# Side-chain requirements for a minibinder against a bacterial four-helix bundle

A tryptophan stood at the centre of the site examined here, on the helical surface of a bacterial four-helix bundle protein. On one side of it lay a hydrophobic patch that included another tryptophan, and on the other ran an edge of glutamate and aspartate side chains. A 69-residue minibinder was modelled against this surface. All structures were computed, and every binding outcome was a prediction drawn from those models, not a measurement.

Target sequence: MTPQELRARTKRFAIDIVKIARSVPREWYVRVIGGQLLRAGTAVAANYRVCCRARSDREFCAKMGVVVEESDESQLWLELLAVAHSRMNTSEYRRVMKEAAELTAIFTASHSTAKANLQRRARERVRKRSQNAQGSSS

Starting binder sequence: SAVAEVRDEVRDLLRTAPGDGDPDAVIERGRAIRREVLDLIRTGPESALPELLILHQQASDVIGAAEAR

The predicted pose of the binder on its target:
């Protein structure tokens, strides 16, 4: 999946989250969970766009960690909201819940890859420094 | 208790973050505390849920304010 496709997908997710948050009933617990869902779900799209503009592998990895956290949090809020107000648990709502889980899996895998690449490049830089130091001293 | 510990951590975060000259450190600490609160929302006592939801929002507000700097 390309970054452009994933930006569009996360934007669509954020729009679905906004629609869900607007439909939340006025009961106290449901309103609190809905507000948390709105913030976390829209933050997925916003922070992924920041990842796409990262200037370094370190920045990308750090920002991807945020995207993972917000997508995982969104998944939790959707689950809790469905329990708190079962009438929201329509087939359309379950589609959004499934999308949150899929995005979390995608971003978790991307974050793991980014961390592995950072560690590999760091070890490669140390190895080259050791080789240059040995070569210059002989 | 775990709930009391995160309550104290959020309280300290709310008290110290506005005067902290290092917004990146505030963001990092705030996210760590919020993660602990979220874990307790998942697995902790149901009776603590109303407070835990508020604590999560308070930590989120601190993070958001630091990000705006």
């Amino acid at each position: 999946m390309t970054p452009q496709e994933l930006r569009a997908r996360t934007k669509r997710f954020a729009i679905d989250i906004v629609k869900i948050a607007r439909s939340v009933p006025r009961e106290w617990y449901v309103r609190v969970i809905g507000g948390q869902l709105l913030r976390a779900g829209t933050a997925v799209a916003a922070n992924y766009r920041v990842c796409c503009r990262a200037r370094s592998d370190r920045e990308f990895c750090a920002k991807m960690g945020v995207v993972v956290e917000e997508s995982d949090e969104s998944q939790l809020w959707l689950e809790l909201l469905a329990v708190a107000h079962s009438r929201m648990n329509t087939s359309e709502y379950r589609r959004v819940m499934k999308e949150a889980a899929e995005l979390t899996a995608i971003f978790t895998a991307s974050h793991s890859t980014a961390k592995a690449n950072l560690q590999r490049r760091a070890r490669e830089r140390v190895r080259k420094r050791s080789q240059n130091a040995q070569g210059s001293s002989s | 208790s775990a709930v009391a510990e995160v309550r104290d951590e959020v309280r300290d975060l709310l008290r110290t973050a506005p005067g902290d000259g290092d917004p990146d450190a505030v963001i990092e600490r705030g996210r760590a505390i919020r993660r602990e609160v979220l874990d307790l929302i998942r697995t902790g006592p149901e009776s603590a849920l109303p407070e835990l939801l508020i604590l999560h929002q308070q930590a989120s507000d601190v993070i958001g304010a630091a990000e705006a700097r």

The binder faced the site with its second and third helices. Helix 2 presented Arg31, Arg34, Leu38 and Arg42 to the target's acidic edge and its neighbouring nonpolar residues. Helix 3 placed Pro50 against the target's Trp28, Leu53 against Ile33 and Trp77, and His56 and Gln57 within hydrogen-bonding reach of Gln36. Each design was made by changing the binder in the best design so far, called the reference, and was compared with it.

## The hydrophobic patch and the acidic edge

Leu53Gly was predicted to impair binding. In the starting design, this helix 3 leucine rested against the target's Ile33 and Trp77. Glycine has no side chain to cover those surfaces and also tends to destabilize helices, so either effect could have contributed. The variant could not be placed on the target with confidence, and the starting design remained the reference.

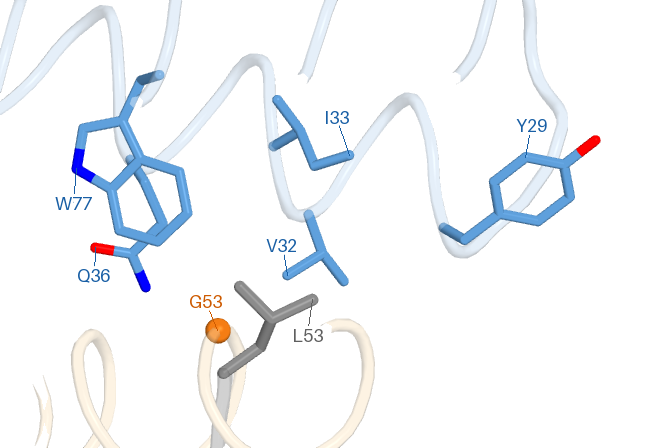
Leu53Gly near the target's Ile33 and Trp77, with the old side chain in gray, the new residue in orange and target residues in blue. The close-ups each come from a single predicted structure, whose polar contacts are dashed; the description keeps to bonds found in a majority of the models.

Arg34Phe + Arg42Tyr gave a large predicted loss. On helix 2, Arg34 had formed a salt bridge with the target's Glu70, despite lying near the like charge of Arg39, while Arg42 had paired with Asp72 and leaned on Leu76. Neither aromatic replacement carries a positive charge, which plausibly left the acidic edge poorly matched. No reliable complex emerged, and the loss could not be divided between the changes.

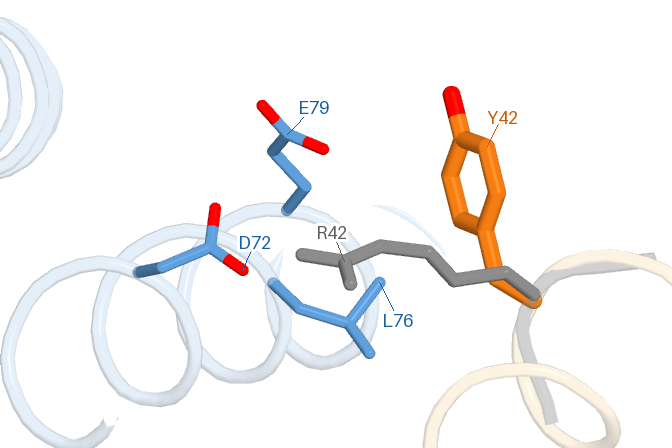
Arg42Tyr near the target's Asp72, Leu76 and Glu79, with the variant laid onto the earlier design's pose.

With Arg31Trp, computed binding went down. Arg31, early in helix 2, had used both parts of its side chain, lying against the target's Val66 and forming salt bridges with Glu69 and Glu70. Tryptophan could in principle cover a valine but cannot pair with carboxylates in the same way. Its actual position was uncertain, so the loss of charge was only a likely explanation.

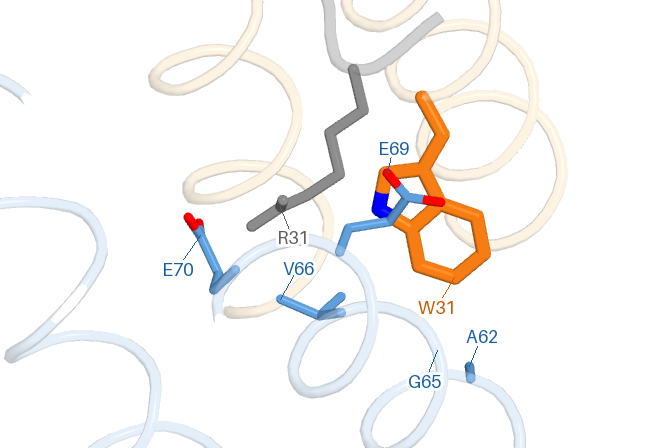
Arg31Trp near the target's Val66, Glu69 and Glu70.

Predicted affinity also fell with Arg42Gln + Leu53Met. Glutamine kept position 42 polar but removed the charge that had paired with the target's Asp72. Methionine kept position 53 hydrophobic but offered Ile33 and Trp77 a flexible, unbranched chain in place of leucine. The binding mode was unresolved, and either change could have been responsible.

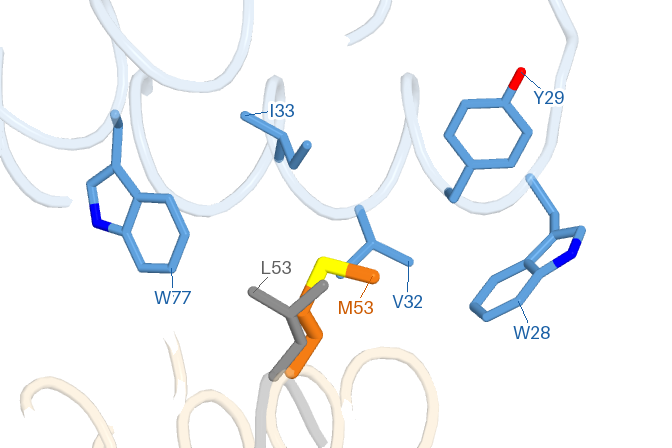
Leu53Met near the target's Trp28, Val32, Ile33 and Trp77.

Leu53Tyr + Gln57Arg, both on helix 3, produced a predicted loss. Tyrosine put a large ring and a hydroxyl where leucine had met the target's Ile33 and Trp77. Arginine replaced a hydrogen-bond partner of Gln36 and introduced positive charge in the vicinity of the target's Arg39. Crowding and repulsion were both conceivable, but the model was too uncertain to show either.

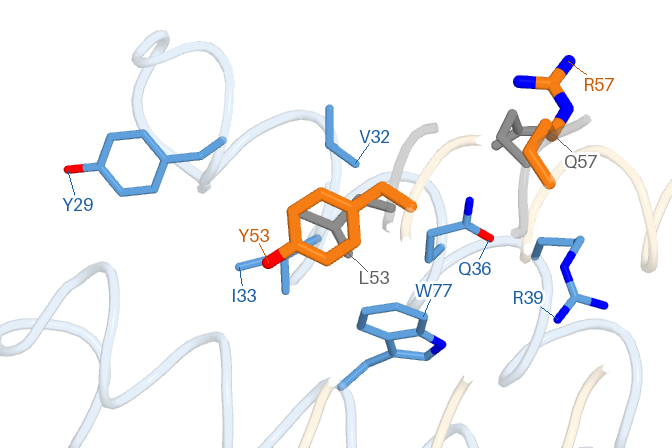
Leu53Tyr and Gln57Arg near the target's Ile33, Gln36, Arg39 and Trp77.

For Arg42Trp + Leu53Tyr, computed binding went down sharply. The same tyrosine was now accompanied by a bulky, neutral residue in place of the arginine that had paired with the target's Asp72. The larger loss suggested that this change at position 42 was less well tolerated than the preceding one at position 57, although no dependable pose was available to explain why.

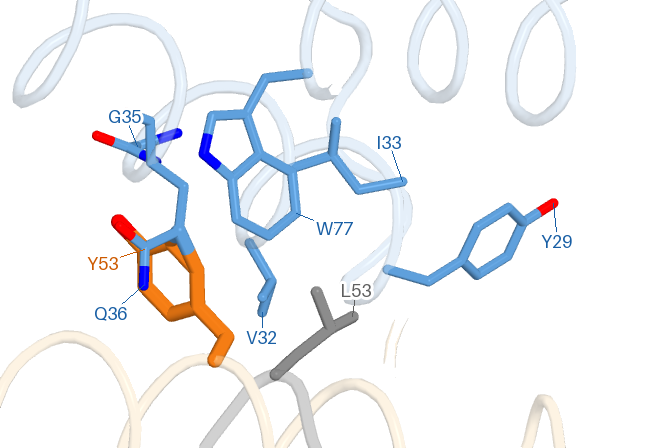
Leu53Tyr near the target's Val32, Ile33, Gln36 and Trp77.

Arg31Ala + Arg35Met was predicted to weaken binding. Alanine was too short to reproduce the contacts of Arg31 with the target's Val66, Glu69 and Glu70. Arg35, a helical turn further along the binder, had only grazed Glu69, but its replacement removed further positive charge near the acidic edge. Although the complex was poorly defined, the result agreed with Arg31Trp in suggesting that this region preferred basic partners.

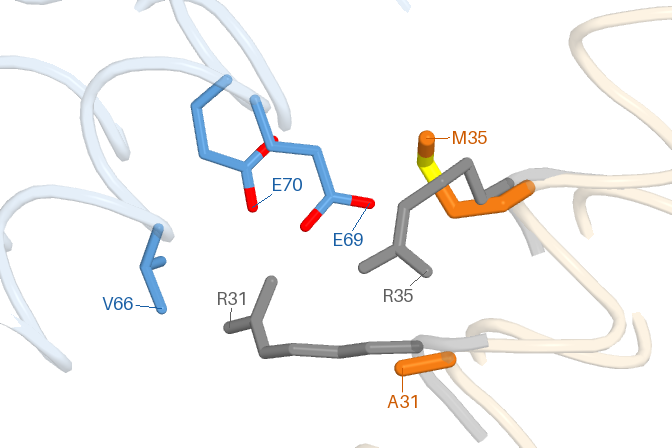
Arg31Ala and Arg35Met near the target's Val66, Glu69 and Glu70.

A large predicted loss followed Arg42Asn + Leu53Phe. Asparagine is short and neutral, and so was ill suited to take over arginine's contacts with the target's Asp72 and Leu76. Phenylalanine lacks tyrosine's hydroxyl but still brought a rigid ring to the Ile33 and Trp77 patch. With no trustworthy placement of the binder, the contribution of each change remained unknown.

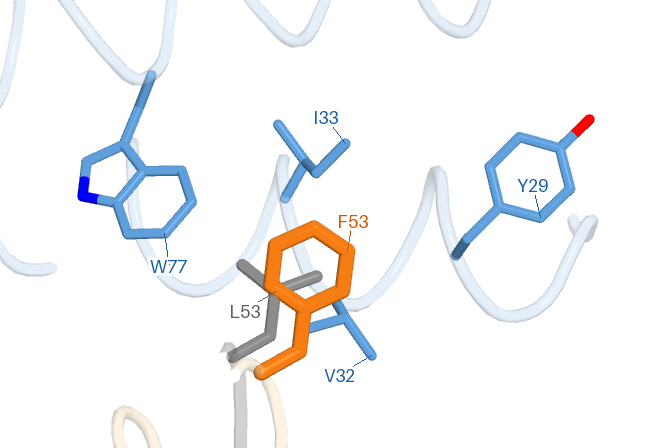
Leu53Phe near the target's Tyr29, Val32, Ile33 and Trp77.

Arg34His lowered predicted affinity. Histidine is shorter than arginine and mostly uncharged at neutral pH, so it might have eased repulsion from the target's Arg39 while giving up the salt bridge with Glu70. The pose was again uncertain, but the outcome implied that the attraction outweighed the repulsion. None of the changes so far was carried forward.

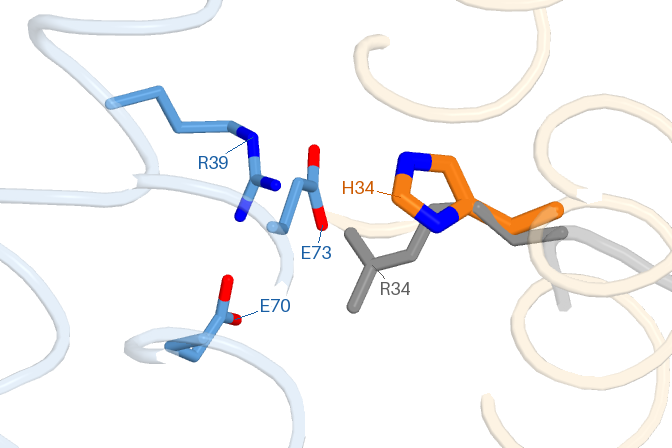
Arg34His near the target's Arg39, Glu70 and Glu73.

## The centre of the site

Leu38Arg was predicted to improve binding greatly. Leu38, in the middle of helix 2, had lain against the target's Glu73, Leu76 and Trp77, presenting a purely nonpolar side chain to a carboxylate. Arginine gave up the Trp77 contact but still rested against Glu73 and Leu76, and it added a salt bridge with Glu73. The gain probably arose because its aliphatic stem could do much of leucine's work while its charged tip satisfied the acid.

Nearby, the binder's His56 exchanged its hydrogen bond to Glu73 for a packing contact, and Gln57 lost its hydrogen bond to Gln36. This design became the reference.

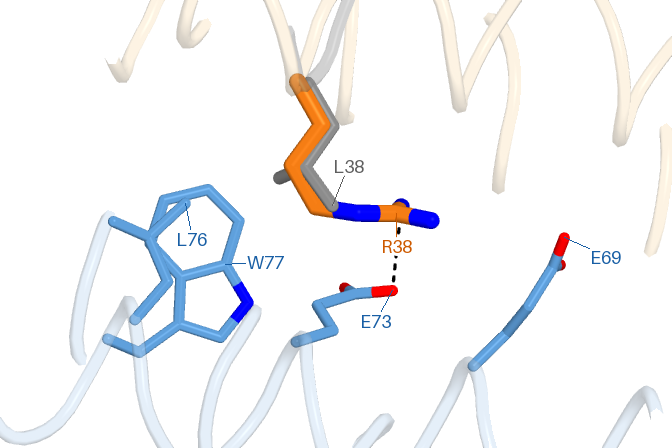
Leu38Arg near the target's Glu69, Glu73, Leu76 and Trp77.

Against that reference, Leu53Gln + His56Phe caused a steep fall in predicted affinity. Glutamine at position 53 still touched the target's Trp77, but the Ile33 contact and a backbone hydrogen bond to Gln36 were gone. Phenylalanine at position 56 lay against Gln36, Glu73 and Trp77, as histidine had, but could not hydrogen-bond to Gln36. The binder's Arg38 also lost contact with Leu76, and Gln57 with Gln36. The pair had put a polar group on a hydrophobic patch and a nonpolar ring beside polar partners, and both mismatches may have counted. Neither change was retained.

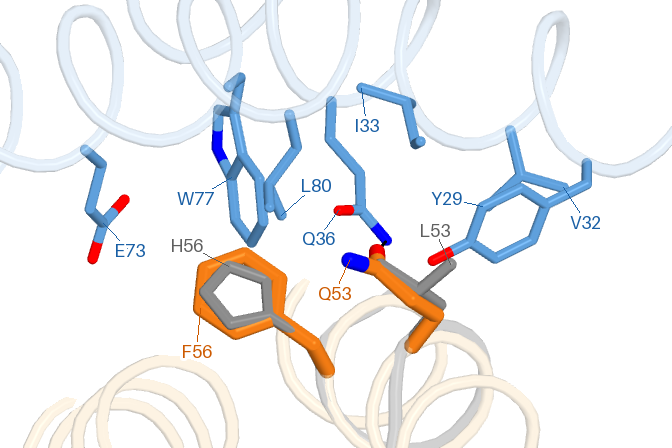
Leu53Gln and His56Phe near the target's Ile33, Gln36, Glu73 and Trp77.

## The margins of the interface

Arg35His left computed binding essentially unchanged. In the reference, Arg35 formed a salt bridge with the target's Glu69, whereas histidine made no persistent contact. The binder's neighbouring Arg34 picked up a salt bridge with Glu69, which may have compensated. The reference kept its arginine.

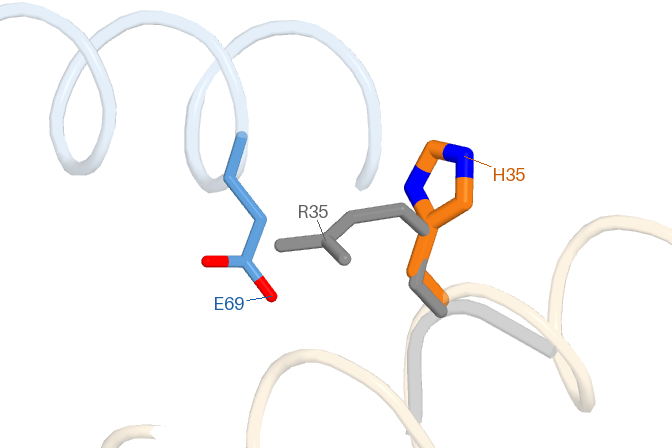
Arg35His near the target's Glu69.

Asp39Trp + Asp61Phe yielded a predicted gain. Neither position 39 on helix 2 nor position 61 on helix 3 made sustained contact with the target, before or after. Elsewhere, the binder's Ser60 gained a hydrogen bond to the target's Gln36, while Arg31 lost its salt bridge with Glu70, Leu53 its backbone hydrogen bond to Gln36, and His56 its packing against Gln36.

These contacts did not readily explain the gain. Removing negative charge may have suited the acidic site, or the changes may have subtly adjusted the helices, but neither was tested alone. Both were carried forward in the new reference.

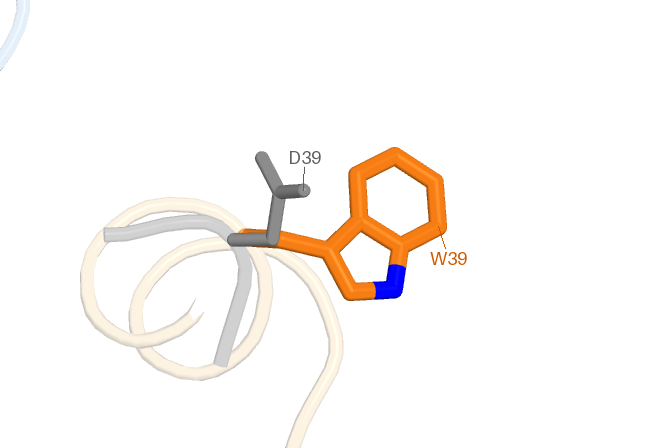
Asp39Trp, with no target residue close enough to be drawn.

Computed binding went down with Arg35Met + Leu49Phe. Methionine lost the salt bridge with the target's Glu69, although the binder's Arg31 gained salt bridges with Glu69 and Glu70, and Arg34 with Glu69. Near the start of helix 3, Leu49 had only brushed the target's Leu80, whereas phenylalanine settled against both Leu80 and Ile33. The added contacts thus did not translate into a predicted benefit, and the cause of the loss was unclear. The pair was not kept.

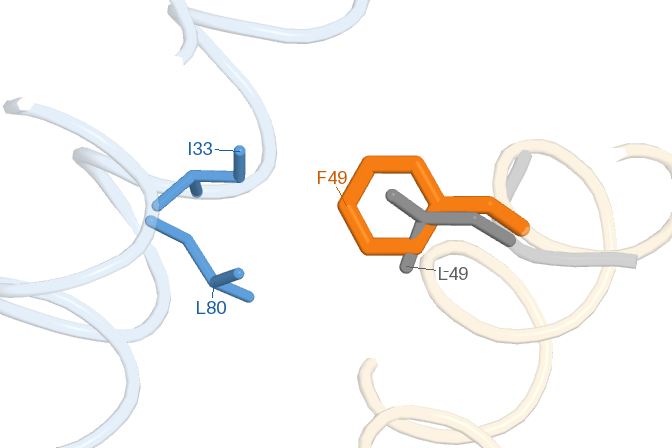
Leu49Phe near the target's Ile33 and Leu80.

Arg35Lys was predicted to impair binding despite preserving the charge. Lysine, slightly shorter and without arginine's broad guanidinium group, did not maintain contact with the target's Glu69, though the binder's Arg31 regained its salt bridge with Glu70. Histidine had lost the same Glu69 contact at no evident cost, so that loss alone was an incomplete explanation. The absence of a compensating bridge from Arg34, or the different reference, may have mattered. Arg35 stayed.

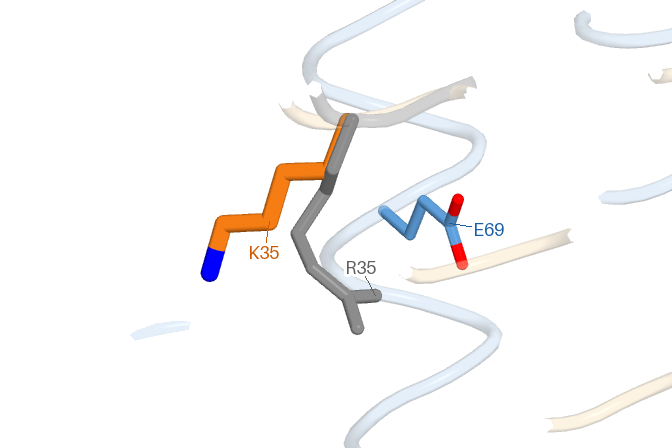
Arg35Lys near the target's Glu69.

## The contacts with Glu73 and Gln36

Arg38Ile + Ser60Pro led to a large predicted loss. Isoleucine returned a nonpolar side chain to the position facing the target's Glu73 and Leu76, with no means of forming the salt bridge. Proline removed the hydroxyl available to bond with Gln36 and was likely to distort helix 3. Either could have been damaging, and the variant found no well-defined position on the target. The reference was unchanged.

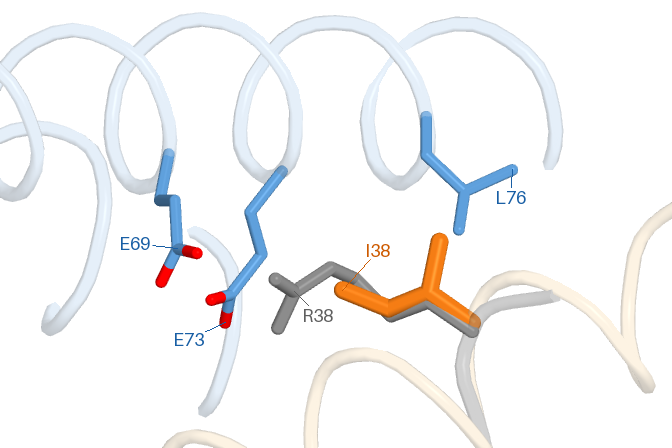
Arg38Ile near the target's Glu69, Glu73 and Leu76, with the variant laid onto the earlier design's pose.

## The interface as a whole

The best design overall carried Leu38Arg + Asp39Trp + Asp61Phe. It was predicted to bind far better than the starting design, and its interface was modelled with confidence.

Final binder sequence: SAVAEVRDEVRDLLRTAPGDGDPDAVIERGRAIRREVRWLIRTGPESALPELLILHQQASFVIGAAEAR

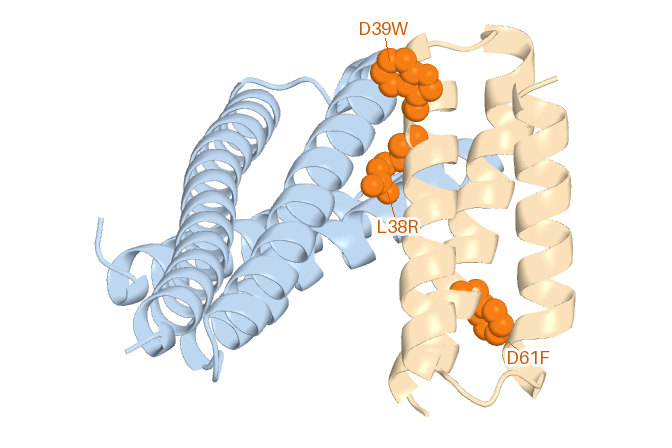
The final complex, with the target in pale blue, the binder in pale orange and the side chains that differ from the start as orange spheres.

Along helix 2, the predictions favored long, positively charged side chains facing the target's acidic edge. The clearest case was Arg38, which paired with Glu73 while lying against Leu76. The binder's Arg34, Arg35 and Arg42 paired with Glu70, Glu69 and Asp72, respectively, and Arg31 covered Val66. Position 35 tolerated histidine but not lysine, and the evidence for Arg42 came only from combined changes.

Against the hydrophobic patch, the predictions favored keeping leucine at position 53, on the target's Ile33 and Trp77. It was supported by the binder's Ile41 on Leu76 and Trp77, Pro50 and Ile54 on Trp28, and Gln57 on Val32. The target's Gln36 was served by hydrogen-bonding side chains, His56 and Ser60, with the histidine also resting against Glu73 and Trp77. Outside the interface, aromatic residues were preferred to aspartates at positions 39 and 61, but only as a pair and for uncertain reasons.

The predictions argued against a purely nonpolar residue at position 38, neutral replacements for Arg31 or Arg34, and glycine at position 53. More tentatively, because these changes never appeared alone, they discouraged removing the charge at position 42, placing aromatic or polar residues at position 53, and replacing the partners of Gln36 with phenylalanine or proline.